Side-chain replacements in a minibinder against a hemerythrin-like protein

A tryptophan, set on a helix one turn from a pair of histidines, is the most distinctive residue of the target site, which is otherwise rich in charged side chains. The target was a hemerythrin-like metal-binding domain protein from Rubidibacter lacunae, and the binder was a helical minibinder of 89 residues. Every structure and effect described here was computed, and none was measured.

Target sequence: MLDSYLLTNTREPNGMSIAPWSDEYCTDHHVIDTQHQTLFELVNRIHDAIIAGESHCSAVRAMLADFEVLAQEHFELEEELMRTYQYPNYEVHFGMHRRLCRKVRSALEKYDRDTDAFSHDVPQVLADWMIHHIRGEDRQTIAFLQSRIKAPATTLKA

Starting binder sequence: SDEGLSEEEKKEKKIYEVAVLLDEISDALSDILDSDEYSASKRKQIKKAVSKIVEDLEKLLEQYPDADENKGEMGLKNLKRIKRLLKEL

Predicted starting complex, target first:
Amino acid sequence: MLDSYLLTNTREPNGMSIAPWSDEYCTDHHVIDTQHQTLFELVNRIHDAIIAGESHCSAVRAMLADFEVLAQEHFELEEELMRTYQYPNYEVHFGMHRRLCRKVRSALEKYDRDTDAFSHDVPQVLADWMIHHIRGEDRQTIAFLQSRIKAPATTLKA
Amino acid sequence: SDEGLSEEEKKEKKIYEVAVLLDEISDALSDILDSDEYSASKRKQIKKAVSKIVEDLEKLLEQYPDADENKGEMGLKNLKRIKRLLKEL
């Protein structure tokens, strides 16, 4: 029955979720915020499957692969914006993105080799990375970029 | 390498570099735990050497308590994971 599903949705805040979404992570860029929320949801679903003893299921592998694809699309958007507006810390931010992609690829490769070798702490590692990256880098980056987008109208007076 | 950076920017760069190194150490320990190529004696040697390096990195992280709070938290979480992995080694 979907009542338990609705109850699951109404037990926000996600106090038991490994990566609970919080409005503090909002950057005020709708597409980026949506991508961040979807990445959090994927990490939470992977973690829930592991807790349920389903780590060997093809669904876990599929969710991690979906995470990789969405993360790459998300990073490409941020990197394009950073290049367009000449964000000063581009190289550091880009390096962080490459590091996450390598972690996810390594996790997928371990899973494919032997699901018993899949580390149960992968969701926690991803969650910690996302929270710190969003709070420290993405919010600063998007705030800078949006000031540049809005500032041209103000700067052009005179 | 640090030319043209303010003192605050240099501090933030050092904190980030420490956090990244801790992250790399945690990945390496995970790989060692997953591998059959390391004897118990070799694992013990690795544990001792890594523990010393981690202790030094922890001290470096503590030198910058007022730096970017978020990068400091990243380093602390990486430290927690490393300490858990070392117990398994």

In the starting model, the binder's first helix met target Val92 and Met96 and ran along the basic residues Arg99, Lys103 and Lys110. Its third helix faced target Asp121, Val125, Asp128, His132, Arg135 and Glu137. Each variant was made from the running best and compared with it, and all replacements were in the binder.

The first variant was Asp27Tyr, in the first helix, where the aspartate formed a salt bridge with target Lys103. Predicted affinity was far lower. The model could not place the variant on the target with confidence, so the tyrosine's contacts are unknown. Losing a charge partner for the lysine, adding a bulky ring, or both may have been responsible.

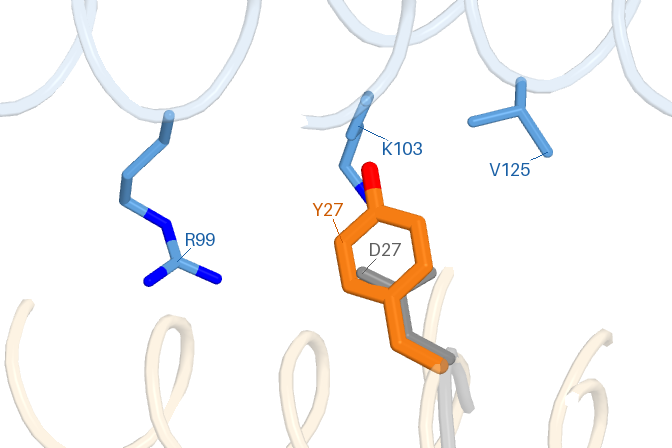
Asp27Tyr laid onto the earlier pose near target Arg99, Lys103 and Val125, with the old side chain gray, the new one orange and target residues blue. Throughout, dashed lines are the polar contacts of just the one model drawn; the description keeps to bonds found in a majority of the models.

In the third helix, Arg81Asn replaced an arginine that paired with target Asp121 and lay against Val125. This variant was predicted to bind much worse, again without a reliable placement. Asparagine is short and neutral, so it probably supplied neither the reach nor the charge of arginine. The starting design remained the running best.

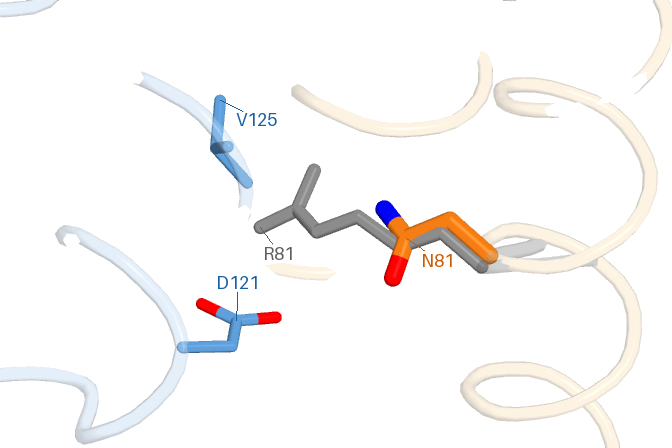
Arg81Asn laid onto the earlier pose, with target Asp121 and Val125.

Met74Trp changed a third-helix methionine that rested against target His132. Predicted affinity rose sharply, and the variant became the running best. The tryptophan kept the His132 contact and also reached target Asp128 and Trp129. Its broad, rigid ring probably covered surface that the slender methionine had left open. Elsewhere, binder Arg81 settled against Asp121, while Tyr16 lost touch with Val92 and Lys77 stopped leaning on His132.

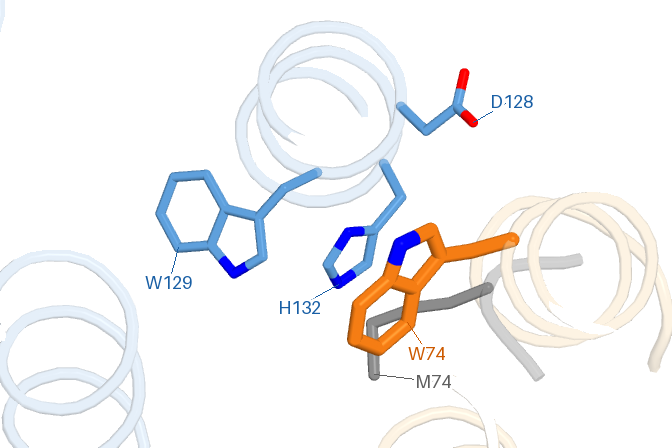
Met74Trp with target Asp128, Trp129 and His132.

Next came Lys71Arg, at a third-helix lysine that made a salt bridge with target Glu137. Predicted affinity was essentially unchanged, and the replacement was not kept. Arginine formed the same bridge, suggesting that either long, positive side chain could serve the glutamate.

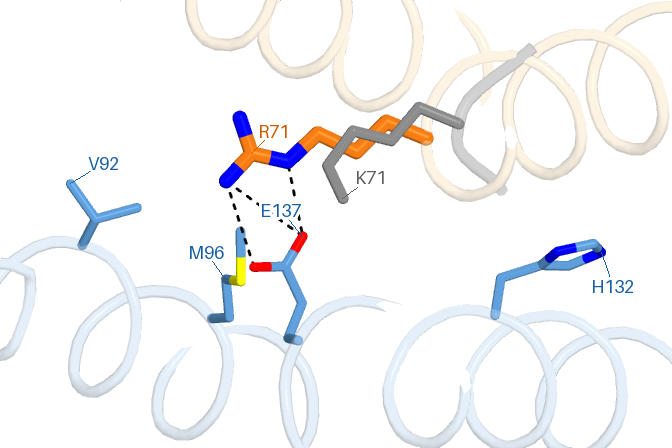
Lys71Arg with target Val92, Met96, His132 and Glu137.

Glu73Trp exchanged the third-helix glutamate that paired with target Arg135. The result was predicted to bind far worse and was dropped. The new ring only grazed His132, the binder shifted on the target, and binder Asn70 lost its hydrogen bond to Arg135 and its close fit against His132. A large ring apparently had no good seat here, although the neighboring position had welcomed one.

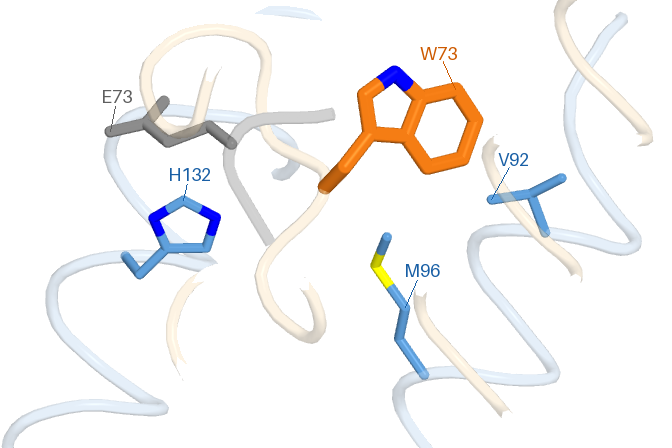
Glu73Trp with target Val92, Met96 and His132, the old binder laid onto the new pose.

Back in the first helix, Glu24Arg reversed the charge of a residue that formed a salt bridge with target Arg99. Predicted affinity was lower. The new arginine still lay against Arg99, but it brought positive charge close to both Arg99 and Arg102, so repulsion probably took the place of attraction. It was not carried forward.

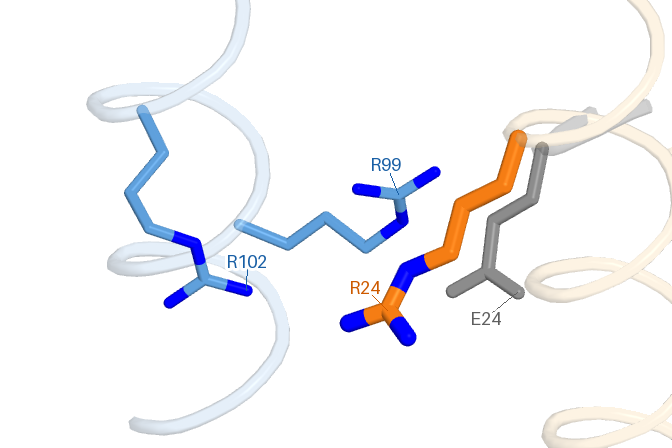
Glu24Arg with target Arg99 and Arg102.

Arg81Ala cut back the arginine, which in the running best lay across target Asp121 and Val125, to a methyl group. A large fall in predicted affinity followed, and the arginine stayed. Alanine made no lasting contact, the binder moved, and binder Lys77 no longer nestled against Asp128. As with asparagine, a short, neutral side chain seemed unable to hold this end of the third helix to the target.

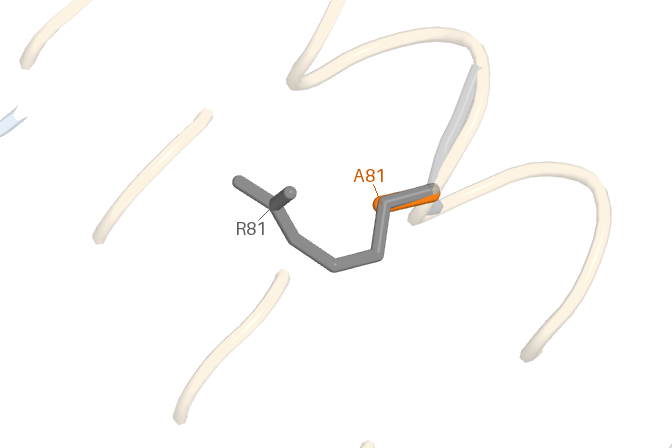
Arg81Ala, the old binder laid onto the new pose, with no target residue near enough to be drawn.

Asn70Ser shortened a third-helix residue that sat against target His132 and hydrogen-bonded to Arg135. The variant was predicted to bind worse and was set aside. Serine only brushed His132, Arg135 and Gly136. Although also polar, it probably lacked the length to stand in for the asparagine's amide.

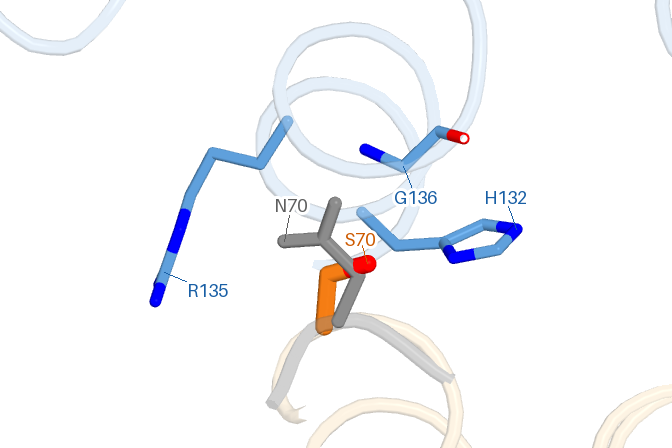
Asn70Ser with target His132, Arg135 and Gly136, the old binder laid onto the new pose.

Glu24Val put a small hydrophobic residue in place of the glutamate paired with target Arg99. Predicted affinity fell, and the glutamate was retained. Valine scarcely reached Arg99, and a new hydrogen bond from binder Ser30 to target Ser119 did not make up the difference. Since both a neutral and a positive replacement fared worse, the negative charge itself probably mattered.

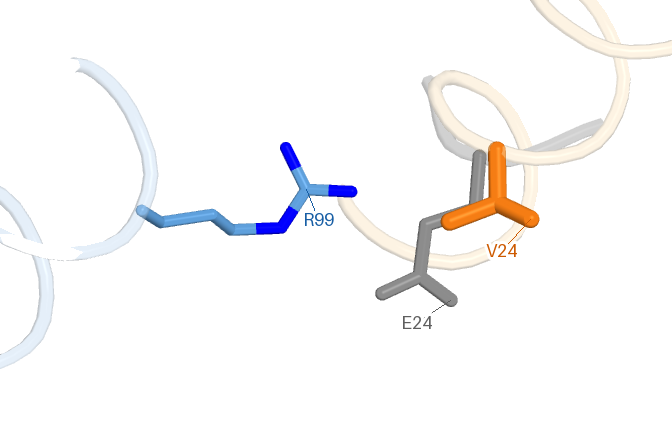
Glu24Val with target Arg99.

Glu12Lys reversed the charge of a first-helix residue that had no stable contact with the target. This variant was predicted to bind far better and became the running best, carrying Trp74 with it. The lysine made no stable contact either. One turn away, however, binder Tyr16 regained target Val92 and hydrogen-bonded to Glu137, while the backbone of binder Asn70 gained a hydrogen bond to His132 and its bond to Arg135 was lost. Longer-range electrostatics or a subtle adjustment of the helix may have contributed, but the contacts do not establish the cause.

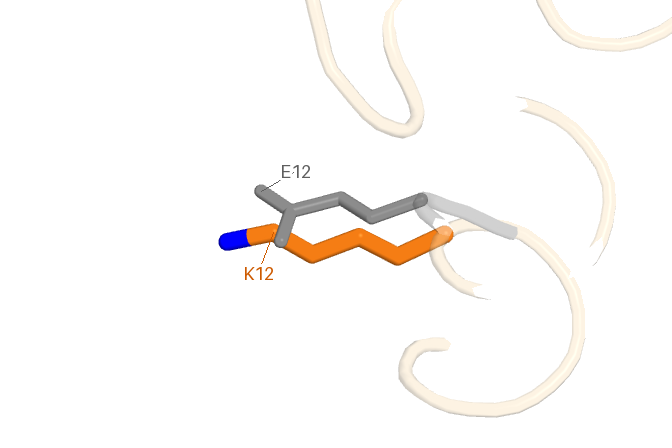
Glu12Lys, with no target residue near enough to be drawn.

Lys77Arg altered a third-helix lysine that lay against target Asp128 and His132, forming a salt bridge with the former and a hydrogen bond with the latter. The predictions showed no real change in affinity, so the lysine stayed. Arginine kept the Asp128 interactions and gave up those with His132, which suggests that pairing with the aspartate was the more important role.

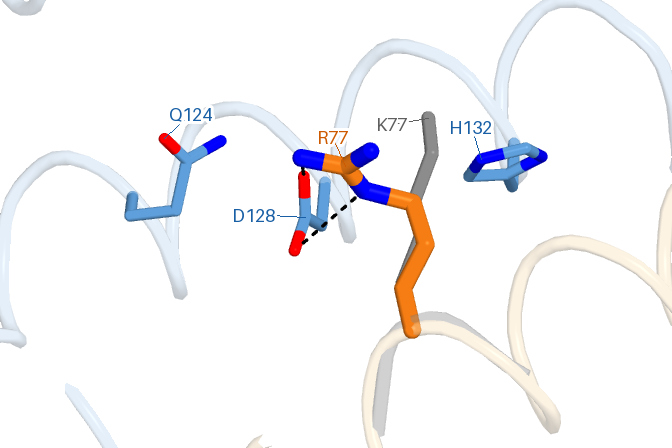
Lys77Arg with target Gln124, Asp128 and His132.

Tyr16Phe removed the hydroxyl from a first-helix ring that touched target Val92, Met96 and Glu137 and hydrogen-bonded to the glutamate. The variant was predicted to bind about equally well and was not adopted. Phenylalanine stayed against Val92 and Met96 but lost Glu137. The hydrophobic contact therefore seemed to count for more than the hydrogen bond, which also makes that bond a doubtful explanation for the effect of Glu12Lys.

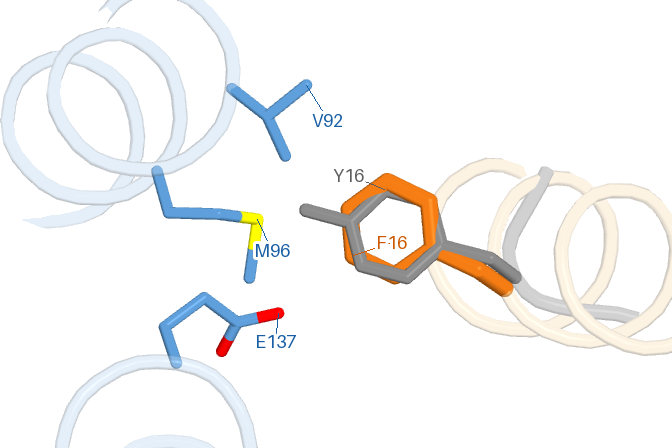
Tyr16Phe with target Val92, Met96 and Glu137.

Leu85Gly removed a side chain near the end of the third helix that only skimmed target Asp121. Predicted affinity held steady, and the running best stood. Glycine made no lasting contact, but there had been little to lose. Its tendency to loosen helices had no evident cost this close to the end of the chain.

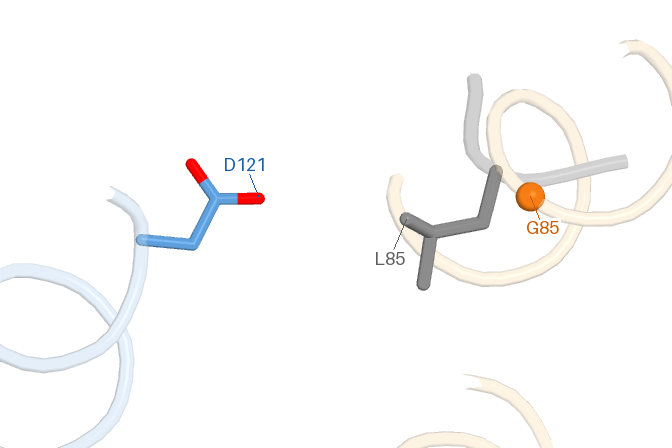
Leu85Gly with target Asp121.

Arg81Asn was then tested with Trp74 and Lys12 in place, where the arginine lay along target Asp121 and Val125 and formed a salt bridge with Asp128. Predicted affinity was lower, though the drop was smaller than in the starting design. Asparagine made only glancing contact with Asp121 and Val125, and the bridge was gone. The improved interface may have cushioned the loss, but arginine was still preferred.

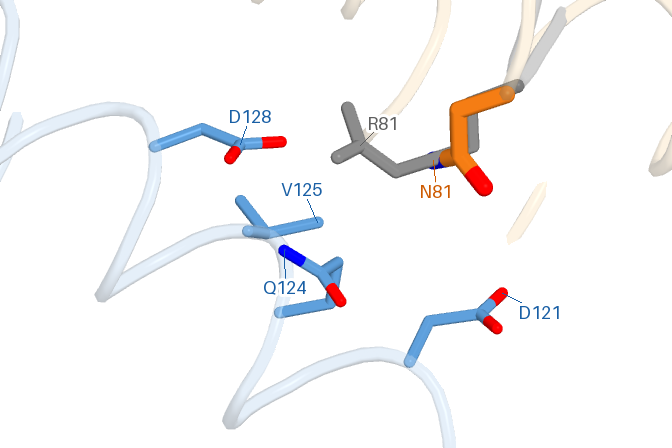
Arg81Asn with target Asp121, Gln124, Val125 and Asp128.

Glu73Asp shortened the glutamate that rested on target His132 and paired with Arg135. Little separated this variant from the running best in predicted affinity, and it was not kept. Aspartate lost the Arg135 bridge but stayed against His132 and hydrogen-bonded to it, while binder Asn70 lost hydrogen bonds to His132 and Lys77 lost its bridge to Asp128. The Arg135 bridge thus seemed dispensable, so the earlier cost of tryptophan more likely came from bulk or from the loss of an acidic group.

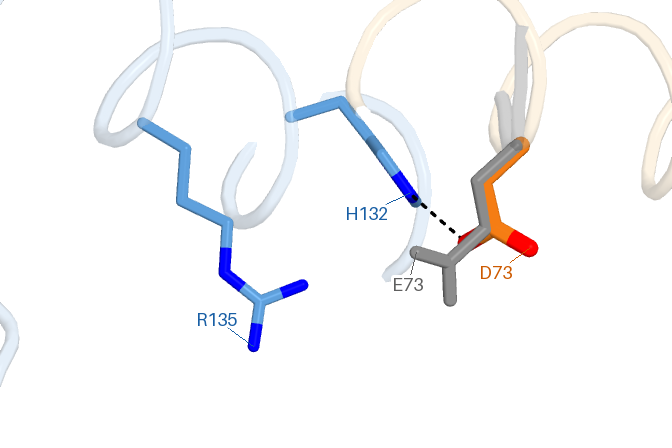
Glu73Asp with target His132 and Arg135.

The best design overall was Glu12Lys + Met74Trp. It had a confidently modelled interface and was predicted to bind far better than the starting design.

Final binder sequence: SDEGLSEEEKKKKKIYEVAVLLDEISDALSDILDSDEYSASKRKQIKKAVSKIVEDLEKLLEQYPDADENKGEWGLKNLKRIKRLLKEL

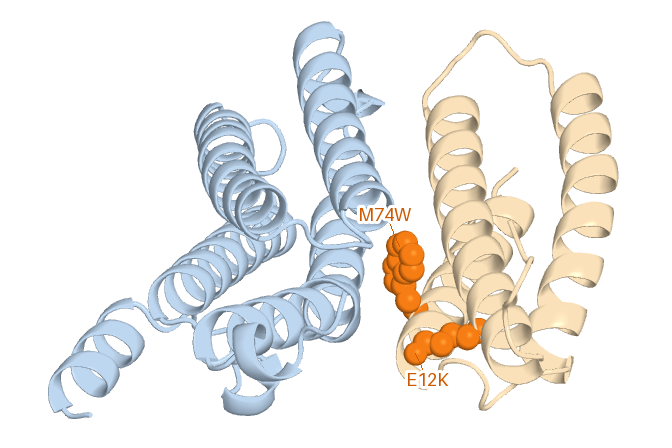
The final complex, with the target pale blue, the binder pale orange and the side chains that differ from the start as orange spheres.

For this target, the predictions favor a large aromatic residue at binder position 74, against target Met96, Asp128, Trp129 and His132. Around it they favor asparagine at 70, an acidic residue at 73, and lysine or arginine at 71 and 77 to meet target Glu137 and Asp128. Position 81 is best served by arginine, which reaches target Asp121, Val125 and Asp128.

On the first helix, the predictions favor acidic residues at 24 and 27, facing target Arg99 and Lys103, and either tyrosine or phenylalanine at 16, against Val92 and Met96. Lysine is preferred to glutamate at 12, despite making no steady contact. The salt bridges from binder Asp23, Asp31, Asp34 and Arg84 fit the same pattern of opposing charges but were not tested. The replacements to avoid, by these predictions, are bulky rings at 27 or 73, positive or hydrophobic residues at 24, and shorter side chains at 70 or 81.